# Substitutions in a nanobody against a YggL family protein

The target is a YggL family protein from Uliginosibacterium sp.

Target sequence: METTKVSRNRVRRLNTRQRKKLYLGEFQELLFELRVEFRTPLEAGAYYQVWDPLILFIEARGLAVAGLGGRFPLAATDGLIFAANRGSPTDADRAAVLAWLEARPEVLSVAAGEFTDAWHGEGGL

Starting nanobody sequence: QVQLVESGGGLVQPGGSLRLSCAASGFTSSISAMAWFRQAPGKEREGVSWLYVMIDRATYVDSVKDRFTISRHNANNTVYLQMNMLKPEDTAIYYCAAKEGFFNSRERESYTYWGQGTQVTVSS

In silico complex, binder last:
Amino acid sequence: METTKVSRNRVRRLNTRQRKKLYLGEFQELLFELRVEFRTPLEAGAYYQVWDPLILFIEARGLAVAGLGGRFPLAATDGLIFAANRGSPTDADRAAVLAWLEARPEVLSVAAGEFTDAWHGEGGL
Amino acid sequence: QVQLVESGGGLVQPGGSLRLSCAASGFTSSISAMAWFRQAPGKEREGVSWLYVMIDRATYVDSVKDRFTISRHNANNTVYLQMNMLKPEDTAIYYCAAKEGFFNSRERESYTYWGQGTQVTVSS
């Protein structure tokens, strides 16, 4: 797909179908980065006992993840969180993911990045 | 280890276009993000555009986001920066960069692999 950059003034002139096709305006999609550090490096079995429920939790909120892997024993991991279908994670989604991970006894710390536009860049259009 | 080689820089008039290329070679399967940075004379190297390679999604600094497009062609391990509506302020050395991992991918310090840079000059 060839992507053409669209200015803020041109976005104002686009119809609903054009905005949807280009992920603009009300169809903007955001993502955030996630980093997790464990209290001690986890072997594969221990990691999957955290990972499997985490993925179910994320998916139940209509979200998807990329990354969250690495070499075992795993001391830290990172990835991207974004909407599984059209849409964006919300502030509530980001807070819920952080709180869920912070409640795991295996987790030392978790950090989330700011929302960024998945298609058009910082802050969107 | 990963090697990056930029090409496509040059002299162009205001309003013109250039397409930069970054050919990646070596052990590229571990790369999670690639980016373009630029450094104008007397200034620090600043981020321009970032690409999360596995999901083909991009972000941009505000000053270029309606004019520049970062993209990738899997078949030739090449990342591009299409630069349209160029302004004198875009004059800089443009660097391709790559990193493993996802976190802090907007931060210059997280990038471990760098190209040699290619000069872009926008002048009448």
């Amino acid at each position: 797909m060839e992507t053409t950059k669209v200015s803020r003034n041109r976005v104002r002139r686009l119809n609903t179908r054009q905005r949807k096709k280009l992920y603009l305006g009300e169809f903007q999609e955001l993502l955030f980065e996630l980093r997790v550090e464990f209290r001690t490096p986890l072997e594969a079995g221990a990691y999957y006992q955290v990972w499997d429920p985490l993925i179910l939790f994320i998916e139940a909120r209509g979200l998807a993840v990329a990354g969250l892997g690495g070499r075992f024993p795993l001391a830290a991991t990172d990835g991207l969180i974004f909407a599984a279908n059209r849409g964006s994670p919300t502030d509530a989604d980001r807070a819920a993911v952080l709180a869920w991970l912070e409640a795991r006894p295996e987790v030392l710390s978790v950090a989330a990045g700011e929302f960024t536009d998945a298609w058009h860049g910082e802050g969107g259009l | 280890q990963v090697q990056l080689v930029e090409s496509g820089g040059g002299l162009v008039q205001p309003g013109g276009s250039l397409r930069l290329s970054c050919a990646a070679s070596g052990f590229t399967s571990s790369i999670s993000a690639m980016a373009w940075f630029r450094q104008a004379p007397g200034k620090e190297r600043e981020g321009v555009s970032w690409l999360y390679v596995m999901i083909d999604r991009a972000t941009y600094v505000d000053s270029v986001k309606d004019r520049f497009t970062i993209s990738r062609h899997n078949a030739n391990n090449t990342v591009y920066l299409q630069m349209n509506m160029l302004k004198p302020e875009d004059t800089a050395i443009y660097y391709c960069a790559a990193k493993e991992g996802f976190f802090n991918s907007r931060e210059r310090e997280s990038y471990t692999y760098w190209g040699q840079g290619t000069q872009v000059t926008v002048s009448s």

All structures and outcomes described here are predicted by a model, not measured, and real binding may differ.

## Step 1: Lys32, Glu54 and Asn56

With lysine in place of Ser32, glutamate in place of Met54 and asparagine in place of Asp56 (numbered sequentially along the binder), binding is predicted to improve. Position 32 in CDR1 and position 56 in CDR2 have no stable target contact before or after, while Glu54 in CDR2 gains only a graze against target Gly67. These contacts do not explain the gain, and no single substitution can be credited. All three enter the parent sequence, the best design so far.

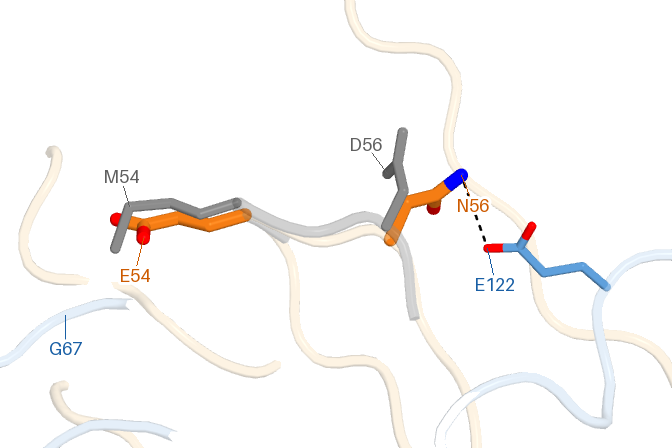
Glutamate in place of Met54 and asparagine in place of Asp56, with old side chains gray, new ones orange, and target Gly67 and Glu122 blue. The close-ups each come from a single predicted structure, whose polar contacts are dashed; the text counts only contacts that most of the models share.

## Step 2: Phe55

The binder receives phenylalanine in place of Ile55, and a large impairment of predicted binding follows. Ile55 in CDR2 rests against target Leu80, whereas the variant has no reliable binding pose. Both side chains are hydrophobic, so the likely difficulty is the ring's size and shape. Ile55 stays.

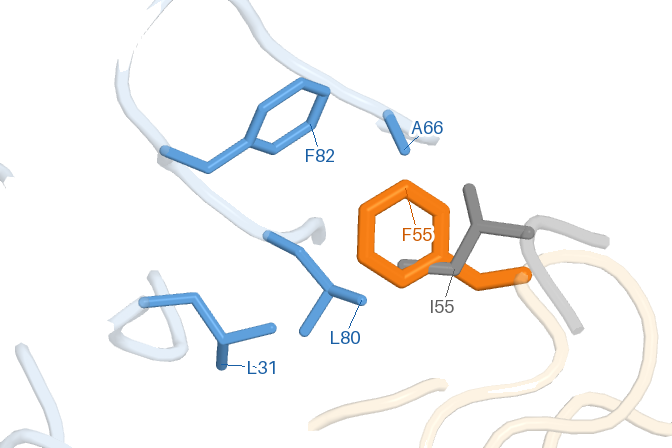
Phenylalanine in place of Ile55, with target Leu31, Ala66, Leu80 and Phe82.

## Step 3: Glu103

The prediction puts glutamate in place of Phe103 about level with the parent sequence. Phe103 in CDR3 lies across target strand residues Glu33, Leu34, Arg35, Asp78, Ala111 and Ala112, and its backbone hydrogen-bonds to Asp78. The variant sits differently, with Glu103 against target Trp51 and near the like charge of target Glu59. The tie therefore does not show that glutamate suits the original site, and Phe103 is kept.

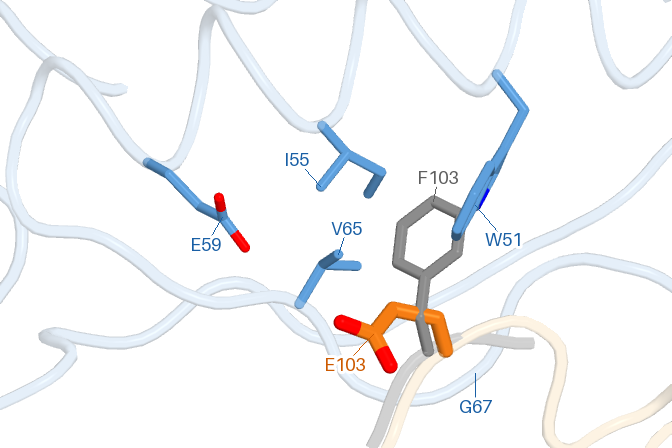
Glutamate in place of Phe103, with the old binder overlaid on the new pose beside target Trp51 and Glu59.

## Step 4: Ser54, Met55 and Arg102

For serine in place of Glu54, methionine in place of Ile55 and arginine in place of Phe102, the expected change in binding is a large decrease. Phe102 in CDR3 covers target Gly67, Asp78, Gly79 and Leu80, where the glycines offer a flat surface for a ring. A charged, flexible arginine may fit poorly there, but the variant's pose is uncertain and the other substitutions could contribute. None is retained.

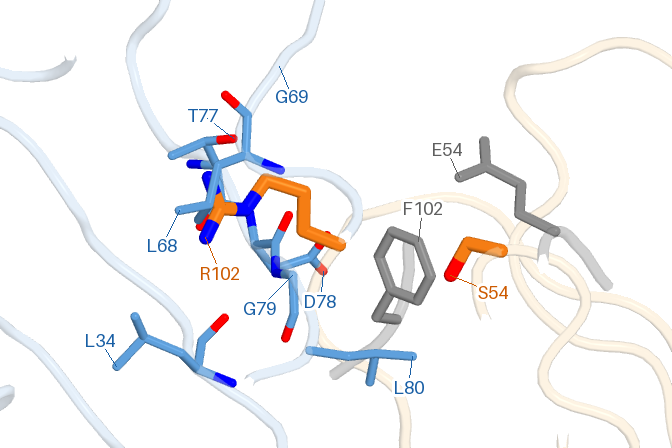
Arginine in place of Phe102 and serine in place of Glu54, overlaid on the earlier pose with target Asp78, Gly79 and Leu80.

## Step 5: Lys56, Gln57 and His106

Consider lysine in place of Asn56, glutamine in place of Arg57 and histidine in place of Arg106. Modelled affinity falls far below that of the parent sequence, which stands. Arg57 in CDR2 ordinarily leans on target Ala118 and Trp119, and Arg106 in CDR3 grazes target Thr116. The variant cannot be placed with confidence; losing either long, positive side chain might be responsible.

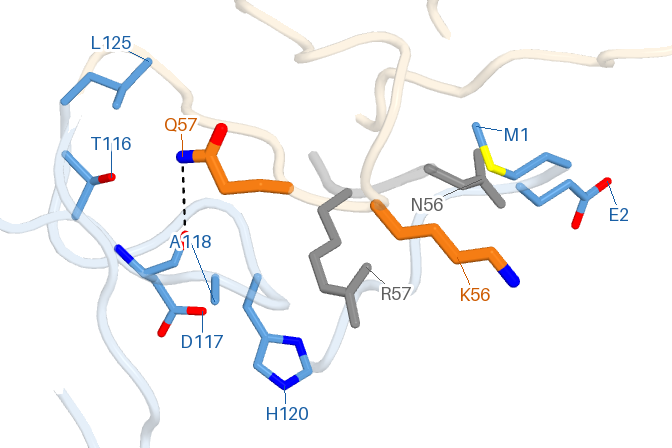
Glutamine in place of Arg57 and lysine in place of Asn56, with target Asp117, Ala118 and His120.

## Step 6: Gly58

With glycine in place of Ala58, predicted binding is essentially unchanged. Ala58 in CDR2 only brushes the target stretch from Asp117 to His120. The more flexible glycine forms a main-chain hydrogen bond with target Gly121, but binder Asp66 loses contact with target Ser7. Gain and loss may cancel, and the substitution is not adopted.

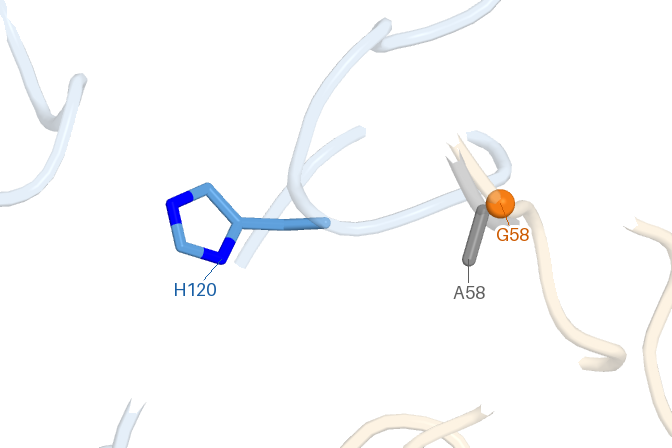
Glycine in place of Ala58, with target His120.

## Step 7: Tyr55, Met102 and Arg103

The binder takes tyrosine in place of Ile55, methionine in place of Phe102 and arginine in place of Phe103. Computed binding is severely impaired, and no dependable pose emerges. The original hydrophobic side chains cover the target strands around Leu80 and Asp78, so disrupted packing is a plausible cause, though each substitution's share is unknown. All are discarded.

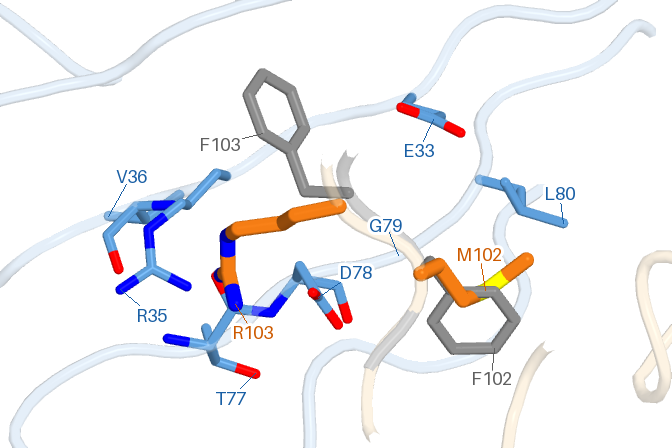
Arginine in place of Phe103 and methionine in place of Phe102, overlaid on the earlier pose with target Glu33, Arg35, Asp78 and Leu80.

## Step 8: Gly58 and Lys106

The prediction ranks glycine in place of Ala58, together with lysine in place of Arg106, above the parent sequence. Gly58 again bonds to the backbone of target Gly121, and binder Asp66 again leaves target Ser7. Lys106 now hydrogen-bonds to target Thr116, which arginine scarcely reaches. Since Gly58 alone is neutral, the lysine probably supplies the gain, at least in this pairing. Both are carried forward.

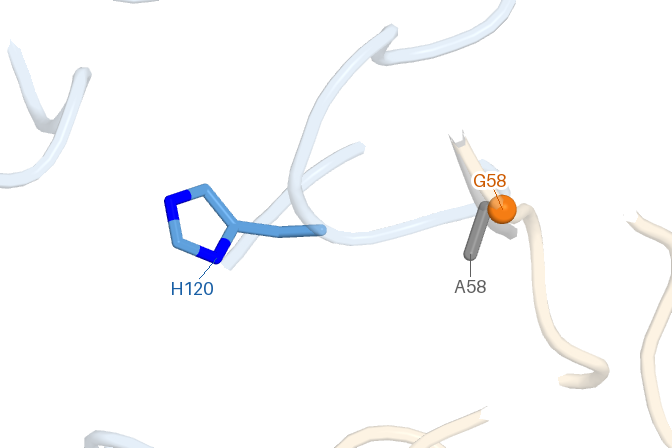
Glycine in place of Ala58, beside target His120.

## Step 9: Asn50, Tyr103 and Arg104

For asparagine in place of Trp50, tyrosine in place of Phe103 and arginine in place of Asn104, a steep decrease in binding is expected. In the parent sequence, Trp50 in CDR2 lightly touches target Glu122, and the backbone of Asn104 in CDR3 bonds to target Glu33. Extra bulk at 103 and 104 may unseat that loop, but there is no trustworthy pose to confirm this. The set is dropped.

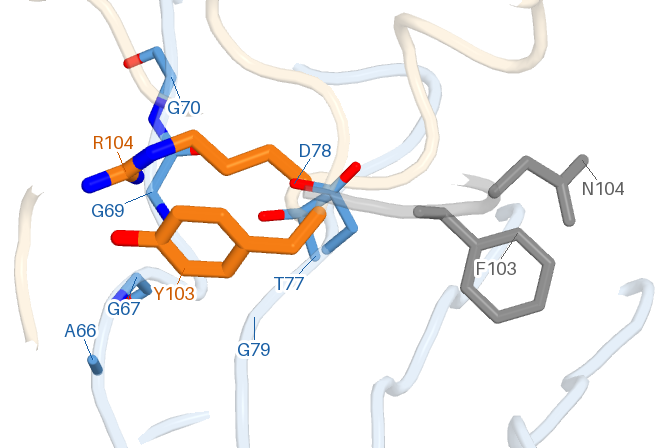
Tyrosine in place of Phe103 and arginine in place of Asn104, overlaid on the earlier pose with target Gly67, Thr77 and Asp78.

## Step 10: Phe55, Arg105 and Tyr106

Consider phenylalanine in place of Ile55, arginine in place of Ser105 and tyrosine in place of Lys106. Predicted affinity is greatly lowered, and the parent sequence remains. The pose is too uncertain to follow the hydrogen bonds from the Ser105 backbone to target Glu33 and from Lys106 to target Thr116. Because Phe55 is already damaging alone, this step says little about the other two.

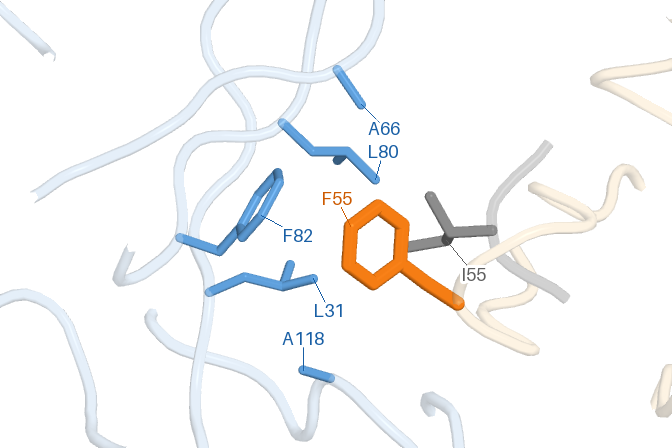
Phenylalanine in place of Ile55, with target Leu31, Leu80, Phe82 and Ala118.

## Step 11: Tyr103 and Tyr105

With tyrosine in place of both Phe103 and Ser105, binding is predicted to deteriorate sharply. Both original residues engage target Glu33, and the variant finds no convincing pose. Tyr103 recurs from step 9, suggesting that its hydroxyl is poorly accommodated, although the much larger side chain at 105 could also interfere. Neither is kept.

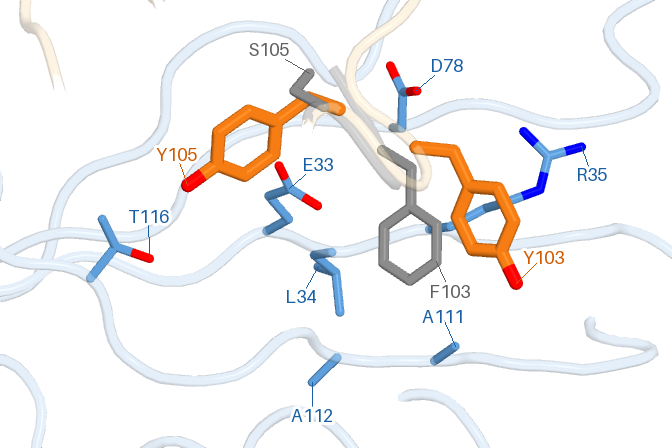
Tyrosine in place of Phe103 and Ser105, overlaid on the earlier pose with target Glu33, Arg35, Asp78 and Thr116.

## Step 12: Gly52, Leu101 and Ser104

The binder is given glycine in place of Tyr52, leucine in place of Gly101 and serine in place of Asn104, and a large loss of modelled binding follows. Tyr52 in CDR2 lies against target Leu31, Glu33 and Leu80 and hydrogen-bonds to Glu33, while Gly101 in CDR3 skims target Asp78. Removing the ring may leave a gap, and leucine may crowd the loop, but the pose is unresolved. The parent sequence is unchanged.

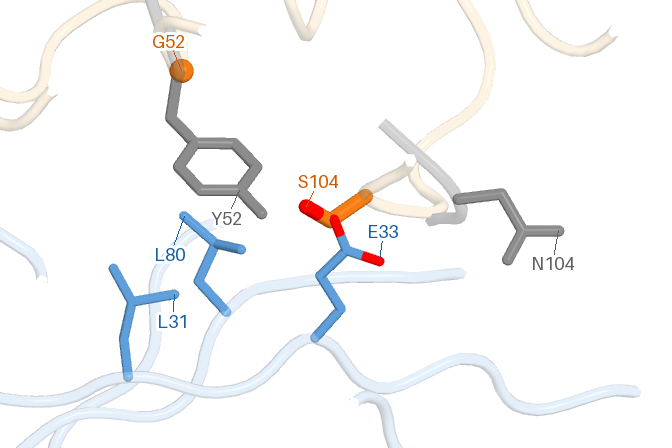
Glycine in place of Tyr52 and serine in place of Asn104, overlaid on the earlier pose with target Leu31, Glu33 and Leu80.

## Step 13: Ser58 and Ala101

The prediction sets serine in place of Gly58, with alanine in place of Gly101, far below the parent sequence. Ser58 trades the main-chain bond to target Gly121 for glancing contacts, while Ala101 skims target Asp78 as before. Elsewhere, binder Phe68 loses a backbone bond to target Lys5, though binder Lys65 escapes the like charge of target Arg8. These changes do not clearly explain so large a fall. Both glycines stay.

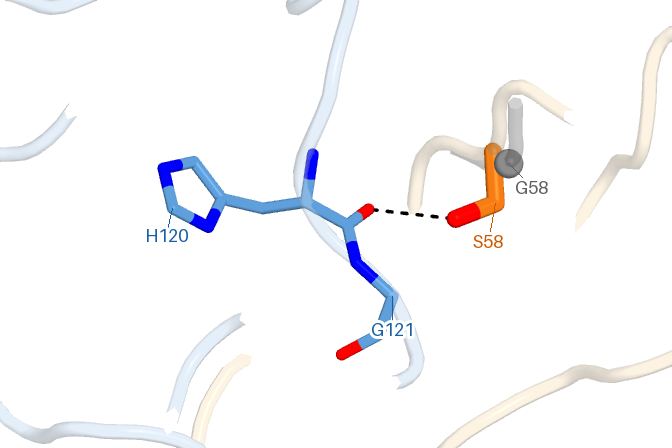
Serine in place of Gly58, with target His120 and Gly121.

## Step 14: Leu106

For leucine in place of Lys106, the computed change in binding is a large decrease. Leucine meets target Leu125 but cannot make the hydrogen bond to target Thr116. Binder Lys65 also exchanges a bond to the backbone of target Gly124 for contact with target Glu122. Arginine is tolerated at 106 without the Thr116 bond, and forms a salt bridge with target Glu122 in the starting design, so positive charge may matter too. Lys106 is retained.

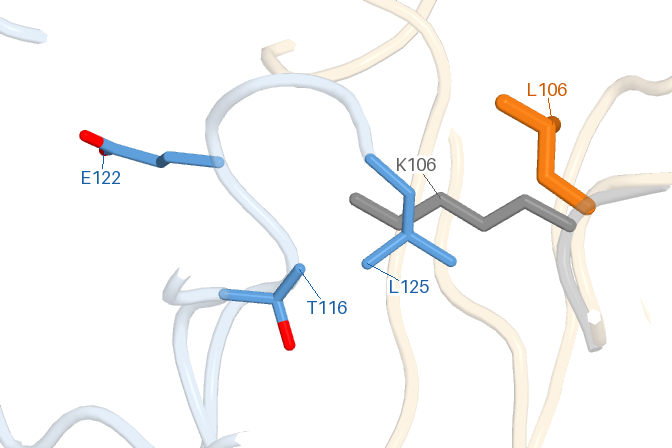
Leucine in place of Lys106, with target Thr116, Glu122 and Leu125.

## Step 15: Val33

Consider valine in place of Ala33. Predicted affinity is greatly raised. Neither residue at this CDR1 position has a stable target contact, yet the pose shifts. Binder Arg57 gains contact with target His120, and binder Gly58 and Thr59 hydrogen-bond to the backbones of target Trp119 and Asp117, respectively. In exchange, Tyr52 no longer packs against target Glu33, Thr59 leaves target Gly121, and Lys65 loses its bond to target Gly124. The branched valine probably acts indirectly, adjusting packing within the binder and thereby its loops. Val33 joins the parent sequence.

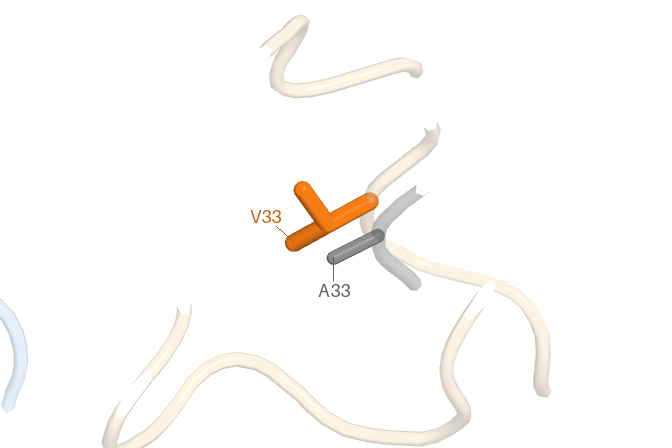
Valine in place of Ala33, with no target residue near enough to draw.

## The final design

The best design carries Lys32, Val33, Glu54, Asn56, Gly58 and Lys106. Its interface is modelled with confidence, and it is predicted to bind far better than the starting nanobody.

Final sequence: QVQLVESGGGLVQPGGSLRLSCAASGFTSSIKVMAWFRQAPGKEREGVSWLYVEINRGTYVDSVKDRFTISRHNANNTVYLQMNMLKPEDTAIYYCAAKEGFFNSKERESYTYWGQGTQVTVSS

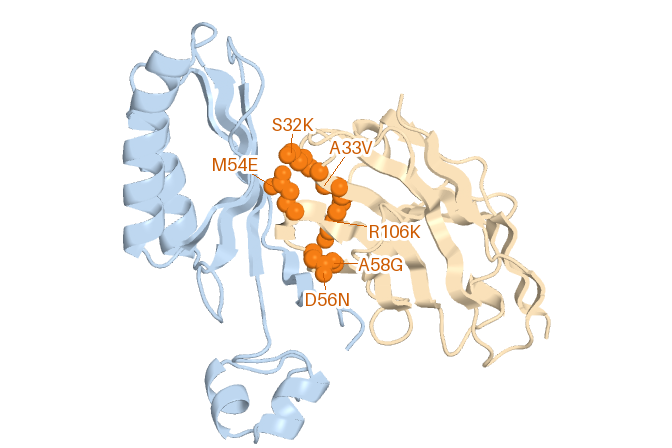
The final complex, with the target pale blue, the binder pale orange and the substituted side chains as orange spheres.

## What the target wants from a binder

The predictions favor hydrophobic cover for the target's strands: binder Tyr52, Ile55 and Phe102 around target Leu80, and Phe103 across target Glu33 to Arg35. Hydrogen bonds secure this patch, from Tyr52, Asn104 and Ser105 to target Glu33, and from both phenylalanine backbones to target Asp78. A second patch pairs binder Asn56 to Tyr60 with target Thr116 to Gly121, using the long Arg57 side chain and main-chain bonds at Asn56 and Gly58. Lysine is favored at binder position 106, and valine at 33, away from direct contact.

The clearest substitutions to avoid are phenylalanine at 55 and leucine at 106, each unfavorable alone. Replacing Tyr52, Arg57, Gly101, Phe102 or Phe103 also accompanies large predicted losses, though only in combinations, and glutamate alone at 103 changes the pose without benefit.